# Design review of a minibinder against ribonuclease VapC

The target, bacterial ribonuclease VapC: MIVVDASAVVEVILDTPAAERIAKLFFDSGESLHAPHLLDVEVAQVLRRLAATGFVEAGRARGALADLADLQVVRYPHDVLLPRVWELRHNVSAYDAVYVALAETLDAKLLTGDRRLAAAIGHLHVETI

The starting design, a 64-residue minibinder: MKRKNFSKEEVRDITLAYRVLSKIFRKFGVEGEKQIEILKAVVKANEEYPPKEVLEALQKIERL

Modelled complex:
Amino acid sequence: MIVVDASAVVEVILDTPAAERIAKLFFDSGESLHAPHLLDVEVAQVLRRLAATGFVEAGRARGALADLADLQVVRYPHDVLLPRVWELRHNVSAYDAVYVALAETLDAKLLTGDRRLAAAIGHLHVETI
Amino acid sequence: MKRKNFSKEEVRDITLAYRVLSKIFRKFGVEGEKQIEILKAVVKANEEYPPKEVLEALQKIERL
């Protein structure tokens, strides 16, 4: 099982220079992909900012958001994770803590592009992309 | 390990199962470490049994 965050998913759905390497991490292991429902909102926010700044054409950003819906990621509710999110409040933001709590619960590898998050949580198998 | 890539239909059924499980926890007052124990058991069940059958069993419990 692999828990994925918005930073990793955005690279794949936008087909960035890093997309091929990240897609191999996602798909070549035969492991299932998992995330909290928050993933969808965070990806949409990243795409909104990239379109607003002109780094990505608006039609391309909309197409990537549609590709997110087709990405085979199992989504999880937050409420079961909130007790652990609260325990982590002194280490990481609540936004990051929900991915950490899910990875702990599943005994899964957390795949993230956020080096600060990876440095803050030494007790997980975190793979930076 | 007995991990598998889920189909699009299986991903949908598994995702719905966790929503139903969250409702079960509220309905029956399941809290703390017991929620995590049960979630892990459902995660394992989705790997061993058809996700649609797991979902249907949970929906039956939620309706009690």

The site on VapC centred on a strand, Val74 to Tyr76, and extended over neighbouring loops and helices. The binder's first helix lay along this strand, with salt bridges from its Lys8 to target Asp70 and from its Arg26 to target Asp79. Its second helix covered target Val80, Thr105, Leu106 and Met1, while its N-terminal loop rested beside target Gly30 and Ser32.

All structures and binding effects described here were computed, and none was measured. Each step made one substitution in the incumbent, the best design up to that point, and was compared with it.

## The two helices at the centre of the site

The first step changed valine 11 to tyrosine, and the variant ranked far worse than the starting design. Valine had sat against target Gln72 and Val74, whereas the tyrosine variant could not be placed reliably. A large ring probably did not fit where the helix ran close to the strand.

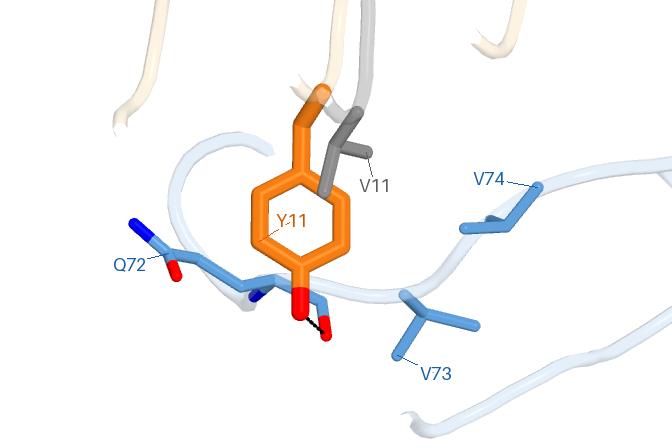
Valine 11 to tyrosine, with the old side chain in gray, the new one in orange, and target Gln72, Val73 and Val74 in blue. Throughout, dashed lines are the polar contacts of just the one model drawn; only those that persist from model to model count as bonds in the text.

Changing leucine 39 to tyrosine, on the second helix, was predicted to make the design bind worse. Leucine had made a hydrophobic contact with target Val80, and the model found no dependable arrangement for its replacement. The longer, rigid side chain with its polar tip may have matched this surface poorly.

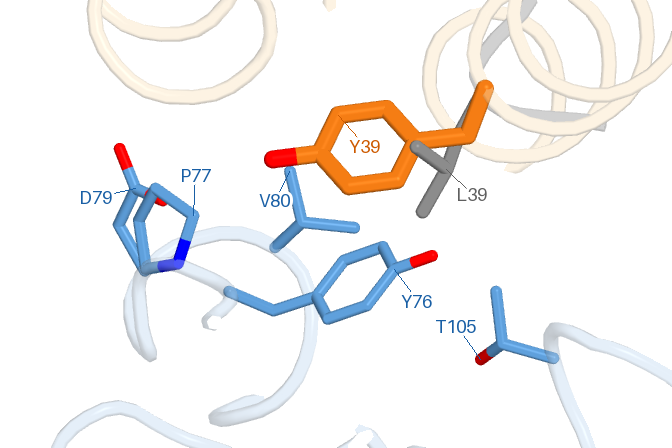
Leucine 39 to tyrosine, near target Tyr76, Val80 and Thr105.

The substitution of threonine 15 to leucine was expected to hurt greatly. From the first helix, threonine had lain against target Arg75 and formed a hydrogen bond with its backbone. Leucine has no hydroxyl to make that bond, a plausible cause of the decline, although the new complex was too uncertain to confirm it.

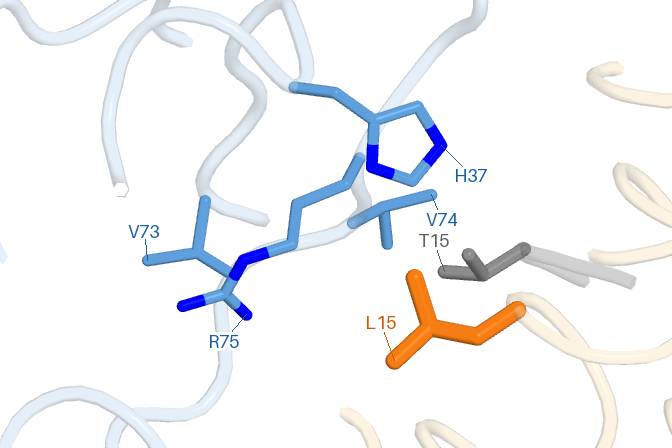
Threonine 15 to leucine, beside target His37, Val74 and Arg75.

With valine 11 to phenylalanine, the design was far less likely to bind, by the model. No trustworthy pose emerged to show what became of the contacts with target Gln72 and Val74. Since phenylalanine lacks tyrosine's hydroxyl and also fared badly, aromatic bulk was the likelier problem in both cases.

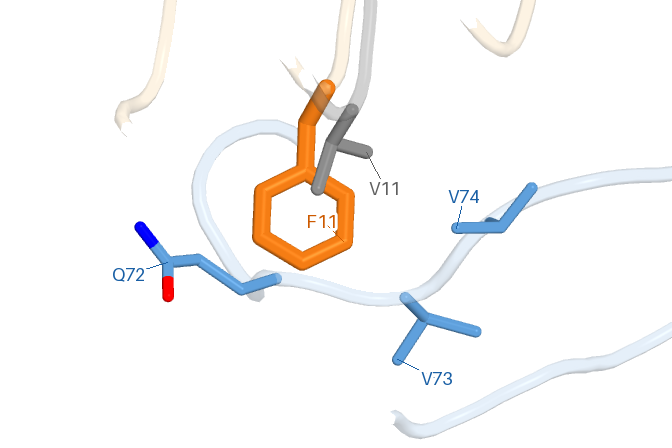
Valine 11 to phenylalanine, with target Gln72, Val73 and Val74.

## The N-terminal loop and the first helix

Asparagine 5 to tyrosine ranked about the same, so the starting design remained the incumbent. The new loop residue kept asparagine's contact with target Gly30 and added a hydrogen bond to the backbone of target Phe27. The backbone of binder Phe6 also bonded to target Gln72, yet these additions brought no clear advantage.

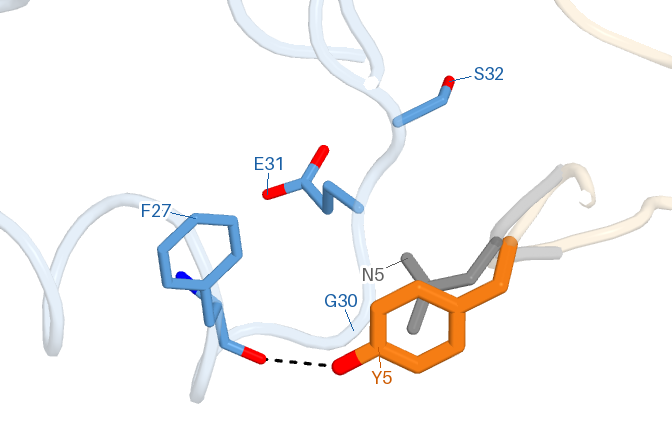
Asparagine 5 to tyrosine, near target Phe27, Gly30 and Ser32.

The next step, threonine 15 to asparagine, was predicted to bind worse. The model could not settle on a complex, leaving the hydrogen bond to the target's Arg75 backbone in doubt. Taken with the leucine result, this suggested that the position needed threonine's short, branched shape and hydroxyl placement, and that polarity alone was insufficient.

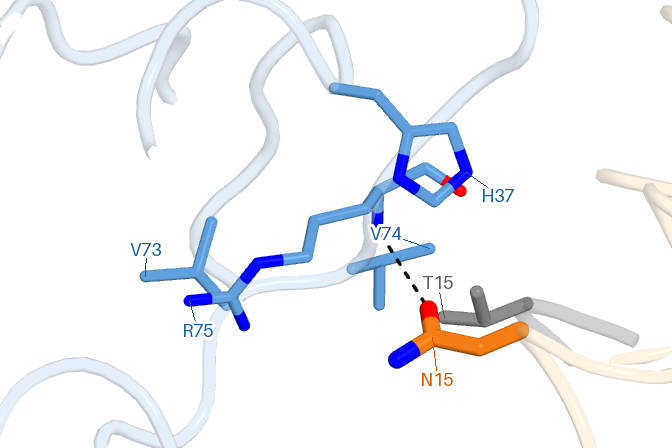
Threonine 15 to asparagine, with target His37, Val74 and Arg75.

Arginine 19 to glutamate ranked better and became part of the incumbent. Arginine had only grazed target His37, whereas glutamate reached from the first helix to form a hydrogen bond with it. A carboxylate can accept a bond from a histidine ring and is attracted to any positive charge the ring carries, which probably made it the more suitable partner.

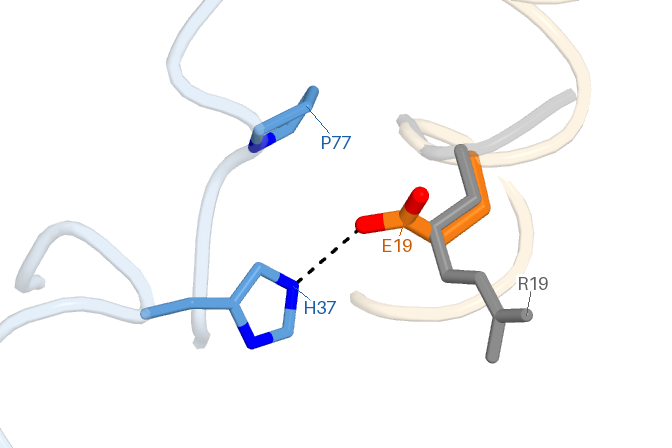
Arginine 19 to glutamate, alongside target His37 and Pro77.

Changing lysine 2 to arginine left the ranking essentially unchanged and was not retained. Neither side chain held a lasting contact with the target from this end of the loop. Binder Glu47 lost its contact with target Met1, without evident cost.

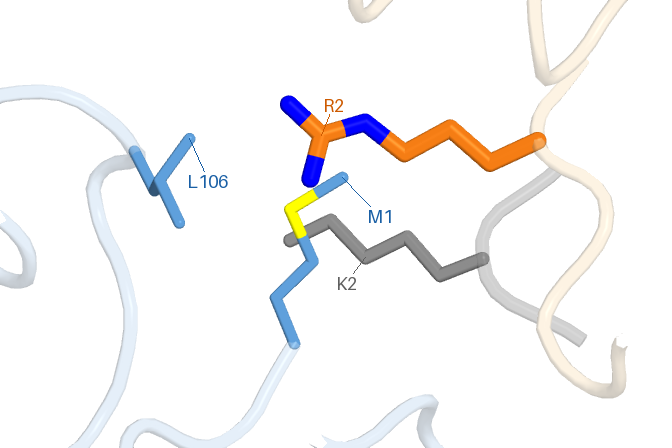
Lysine 2 to arginine, with the old binder laid onto the new pose and target Met1 and Leu106 drawn.

## The second helix, over Val80 and Thr105 of the target

Glutamine 35 to tryptophan was expected to hurt and was set aside. Both residues rested against target Val80, so the large ring gained no new partner. The contacts did not explain the decline.

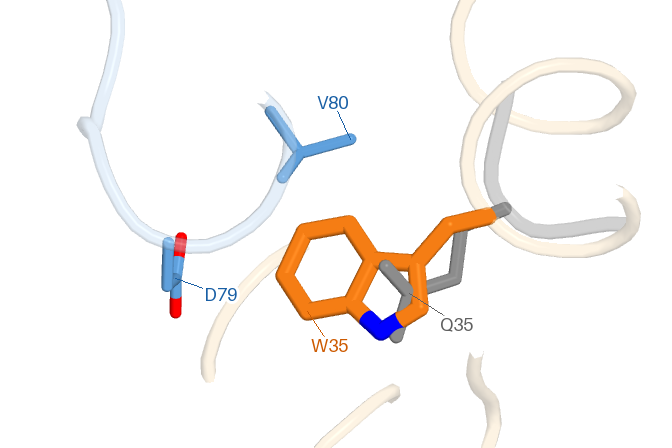
Glutamine 35 to tryptophan, beside target Asp79 and Val80.

After the substitution of isoleucine 36 to alanine, the design was predicted to bind far more weakly. Isoleucine had pressed against target Thr105, while alanine's methyl group only skimmed that residue and target Val80. Binder Leu39 picked up a contact with target Tyr76, but this apparently could not make up for the lost hydrophobic bulk. Isoleucine stayed.

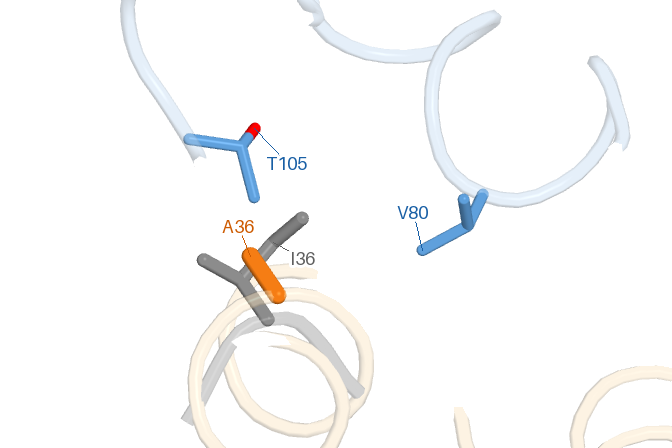
Isoleucine 36 to alanine, with target Val80 and Thr105.

Glycine 32 to histidine made the design more likely to bind, by the model, and was carried forward with Glu19. Glycine had had no stable contact with the target, but the histidine ring lay against target Pro83. The benefit may have come from covering the proline ring, from replacing a flexible glycine within a helix, or from both.

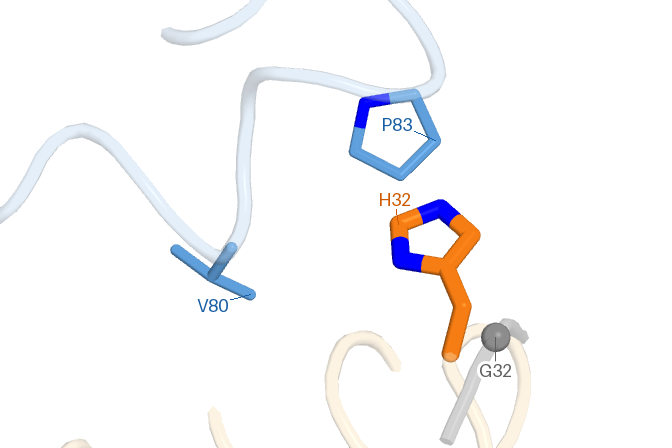
Glycine 32 to histidine, near target Val80 and Pro83.

Leucine 39 to methionine ranked worse than this new incumbent. Methionine kept the contact with target Val80 and also reached target Tyr76 and Thr105, while binder Phe25 came against Val80. The wider contacts did not account for the result. Because tyrosine had also ranked worse, leucine's compact, branched shape may simply have suited the space better.

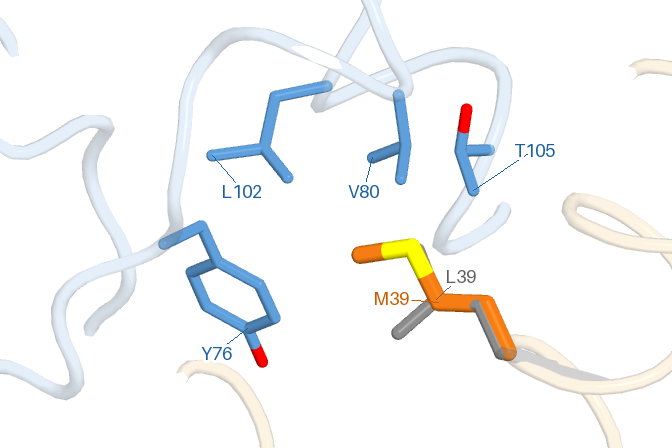
Leucine 39 to methionine, among target Tyr76, Val80, Leu102 and Thr105.

## The rim of the site and the surface around target Val74

Asparagine 5 to glycine made no appreciable difference to predicted binding and was not kept. In the incumbent, asparagine only brushed target Gly30 and Glu31. Glycine formed a hydrogen bond from its own backbone to that of Gly30, and binder Phe6 gained a contact with target Val74. The loop seemed able to adjust without a side chain here.

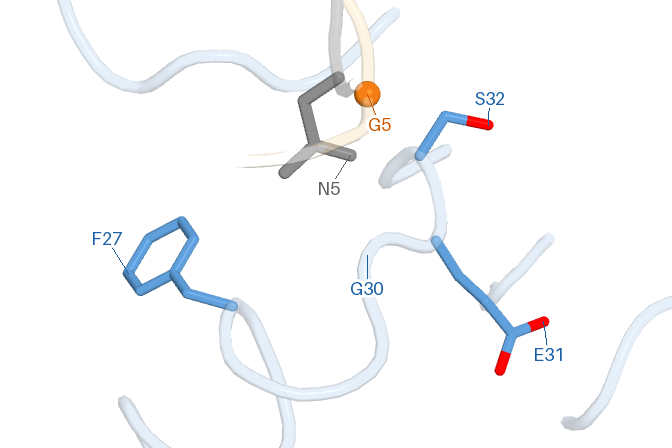
Asparagine 5 to glycine, beside target Gly30, Glu31 and Ser32.

With isoleucine 14 to glutamine, the design was predicted to bind better and took over as the incumbent. Both side chains met target Val74 from the first helix, and the only contact gained was between binder Leu39 and target Thr105. Glutamine may have kept its methylene groups against the valine while offering its amide to water, but the contacts left the cause unclear.

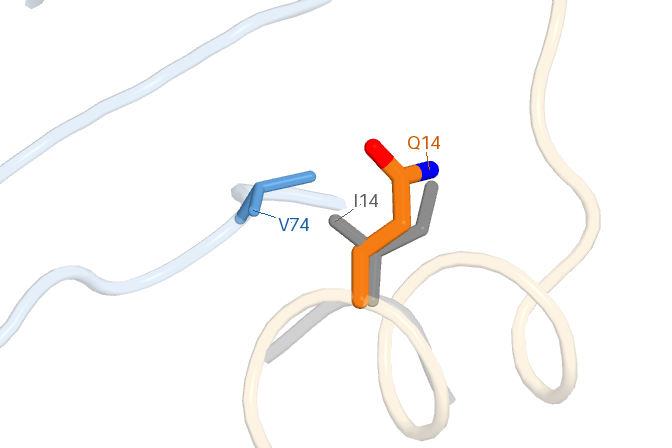
Isoleucine 14 to glutamine, next to target Val74.

Glutamine 35 to arginine ranked level with the incumbent, which stayed in place. Glutamine by now made only a glancing contact with target Val80, and arginine approached target Asp79 and Val80 just as loosely, forming no salt bridge. Elsewhere, binder Glu19 settled against target His37 and binder Ile36 against target Val80, while binder Lys8 lost its packing with target Asp70.

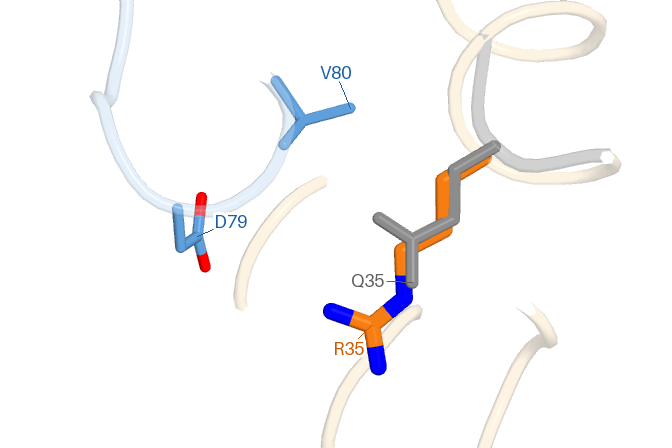
Glutamine 35 to arginine, with target Asp79 and Val80.

Valine 11 to threonine was expected neither to help nor to hurt, and valine was kept. Both side chains touched target Gln72, Val73 and Val74. Threonine has nearly the size and branching of valine, so its tolerance supported the inference from the aromatic variants that shape mattered more here than hydrophobicity.

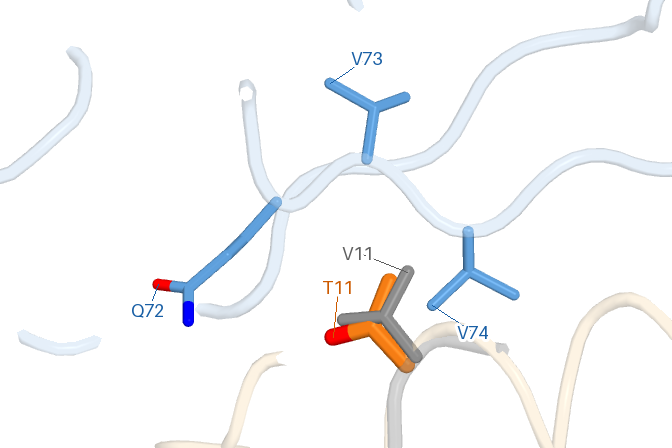
Valine 11 to threonine, alongside target Gln72, Val73 and Val74.

Changing asparagine 5 to lysine left the design about as likely to bind, by the model, and was not adopted. A faint contact with target Gly30 gave way to a hydrogen bond with the backbone of target Phe27, and binder Lys8 lost its packing against target Asp70. With tyrosine, glycine and lysine all neutral, this side chain appeared to matter little.

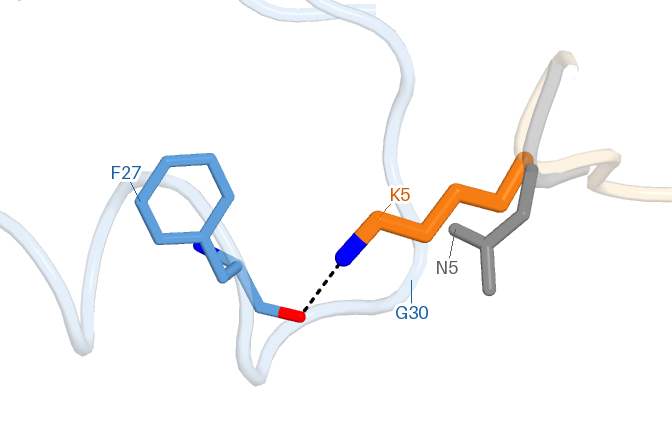
Asparagine 5 to lysine, near target Phe27 and Gly30.

Lysine 8 to arginine ranked about the same and did not displace the incumbent. Arginine preserved the salt bridge from the first helix to target Asp70 but lacked lysine's close packing against target Asp70 and Gln72. Either positive side chain seemed adequate.

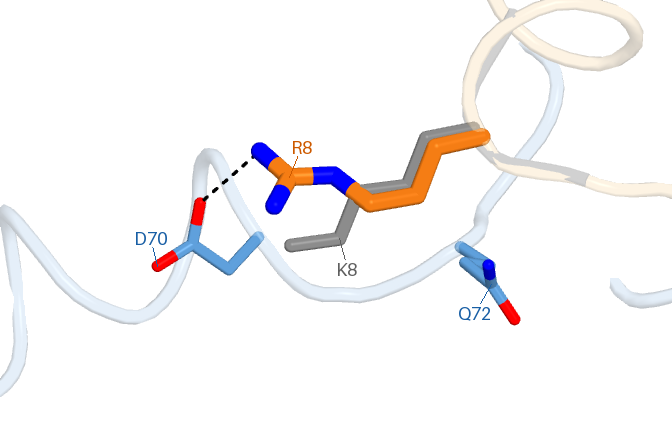
Lysine 8 to arginine, with target Asp70 and Gln72.

## The interface as a whole

The best design overall had this sequence: MKRKNFSKEEVRDQTLAYEVLSKIFRKFGVEHEKQIEILKAVVKANEEYPPKEVLEALQKIERL

It carried arginine 19 to glutamate, glycine 32 to histidine and isoleucine 14 to glutamine. It ranked far better than the starting design, and its interface was predicted with confidence.

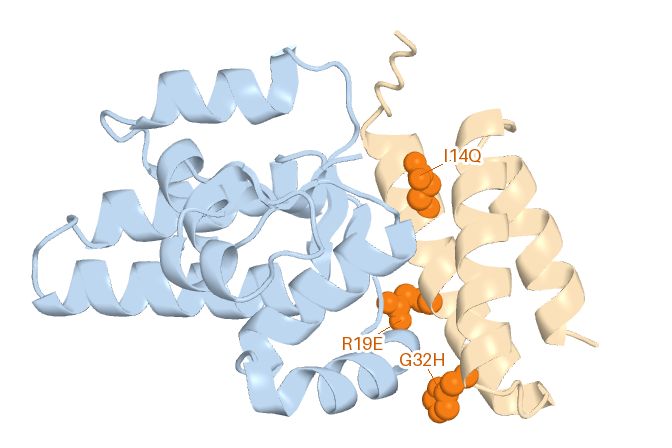
The whole final complex, with the target in pale blue, the binder in pale orange and the side chains that differ from the start as orange spheres.

Along the target's strand, the predictions favored small, branched binder side chains: valine or threonine at position 11, and threonine at 15 for its hydrogen bond to the backbone of target Arg75. Glutamine was preferred to isoleucine at 14, glutamate at 19 suited target His37, and either lysine or arginine at 8 paired with target Asp70. Binder Tyr18 lay across target Val74, Tyr76 and Pro77, and binder Ser22 and Arg26 engaged target Asp79, but these positions were never varied.

On the second helix, the predictions favored histidine at 32 against target Pro83, with the branched hydrophobic residues Ile36 and Leu39 covering the target surface of Tyr76, Val80 and Thr105. Binder Val43 continued that face toward target Met1 and Leu106, though it too went untested. The substitutions at loop positions 2 and 5 offered no clear gain. The choices to avoid, by the model, were aromatic rings at 11, leucine or asparagine at 15, tryptophan at 35, alanine at 36, and tyrosine or methionine at 39.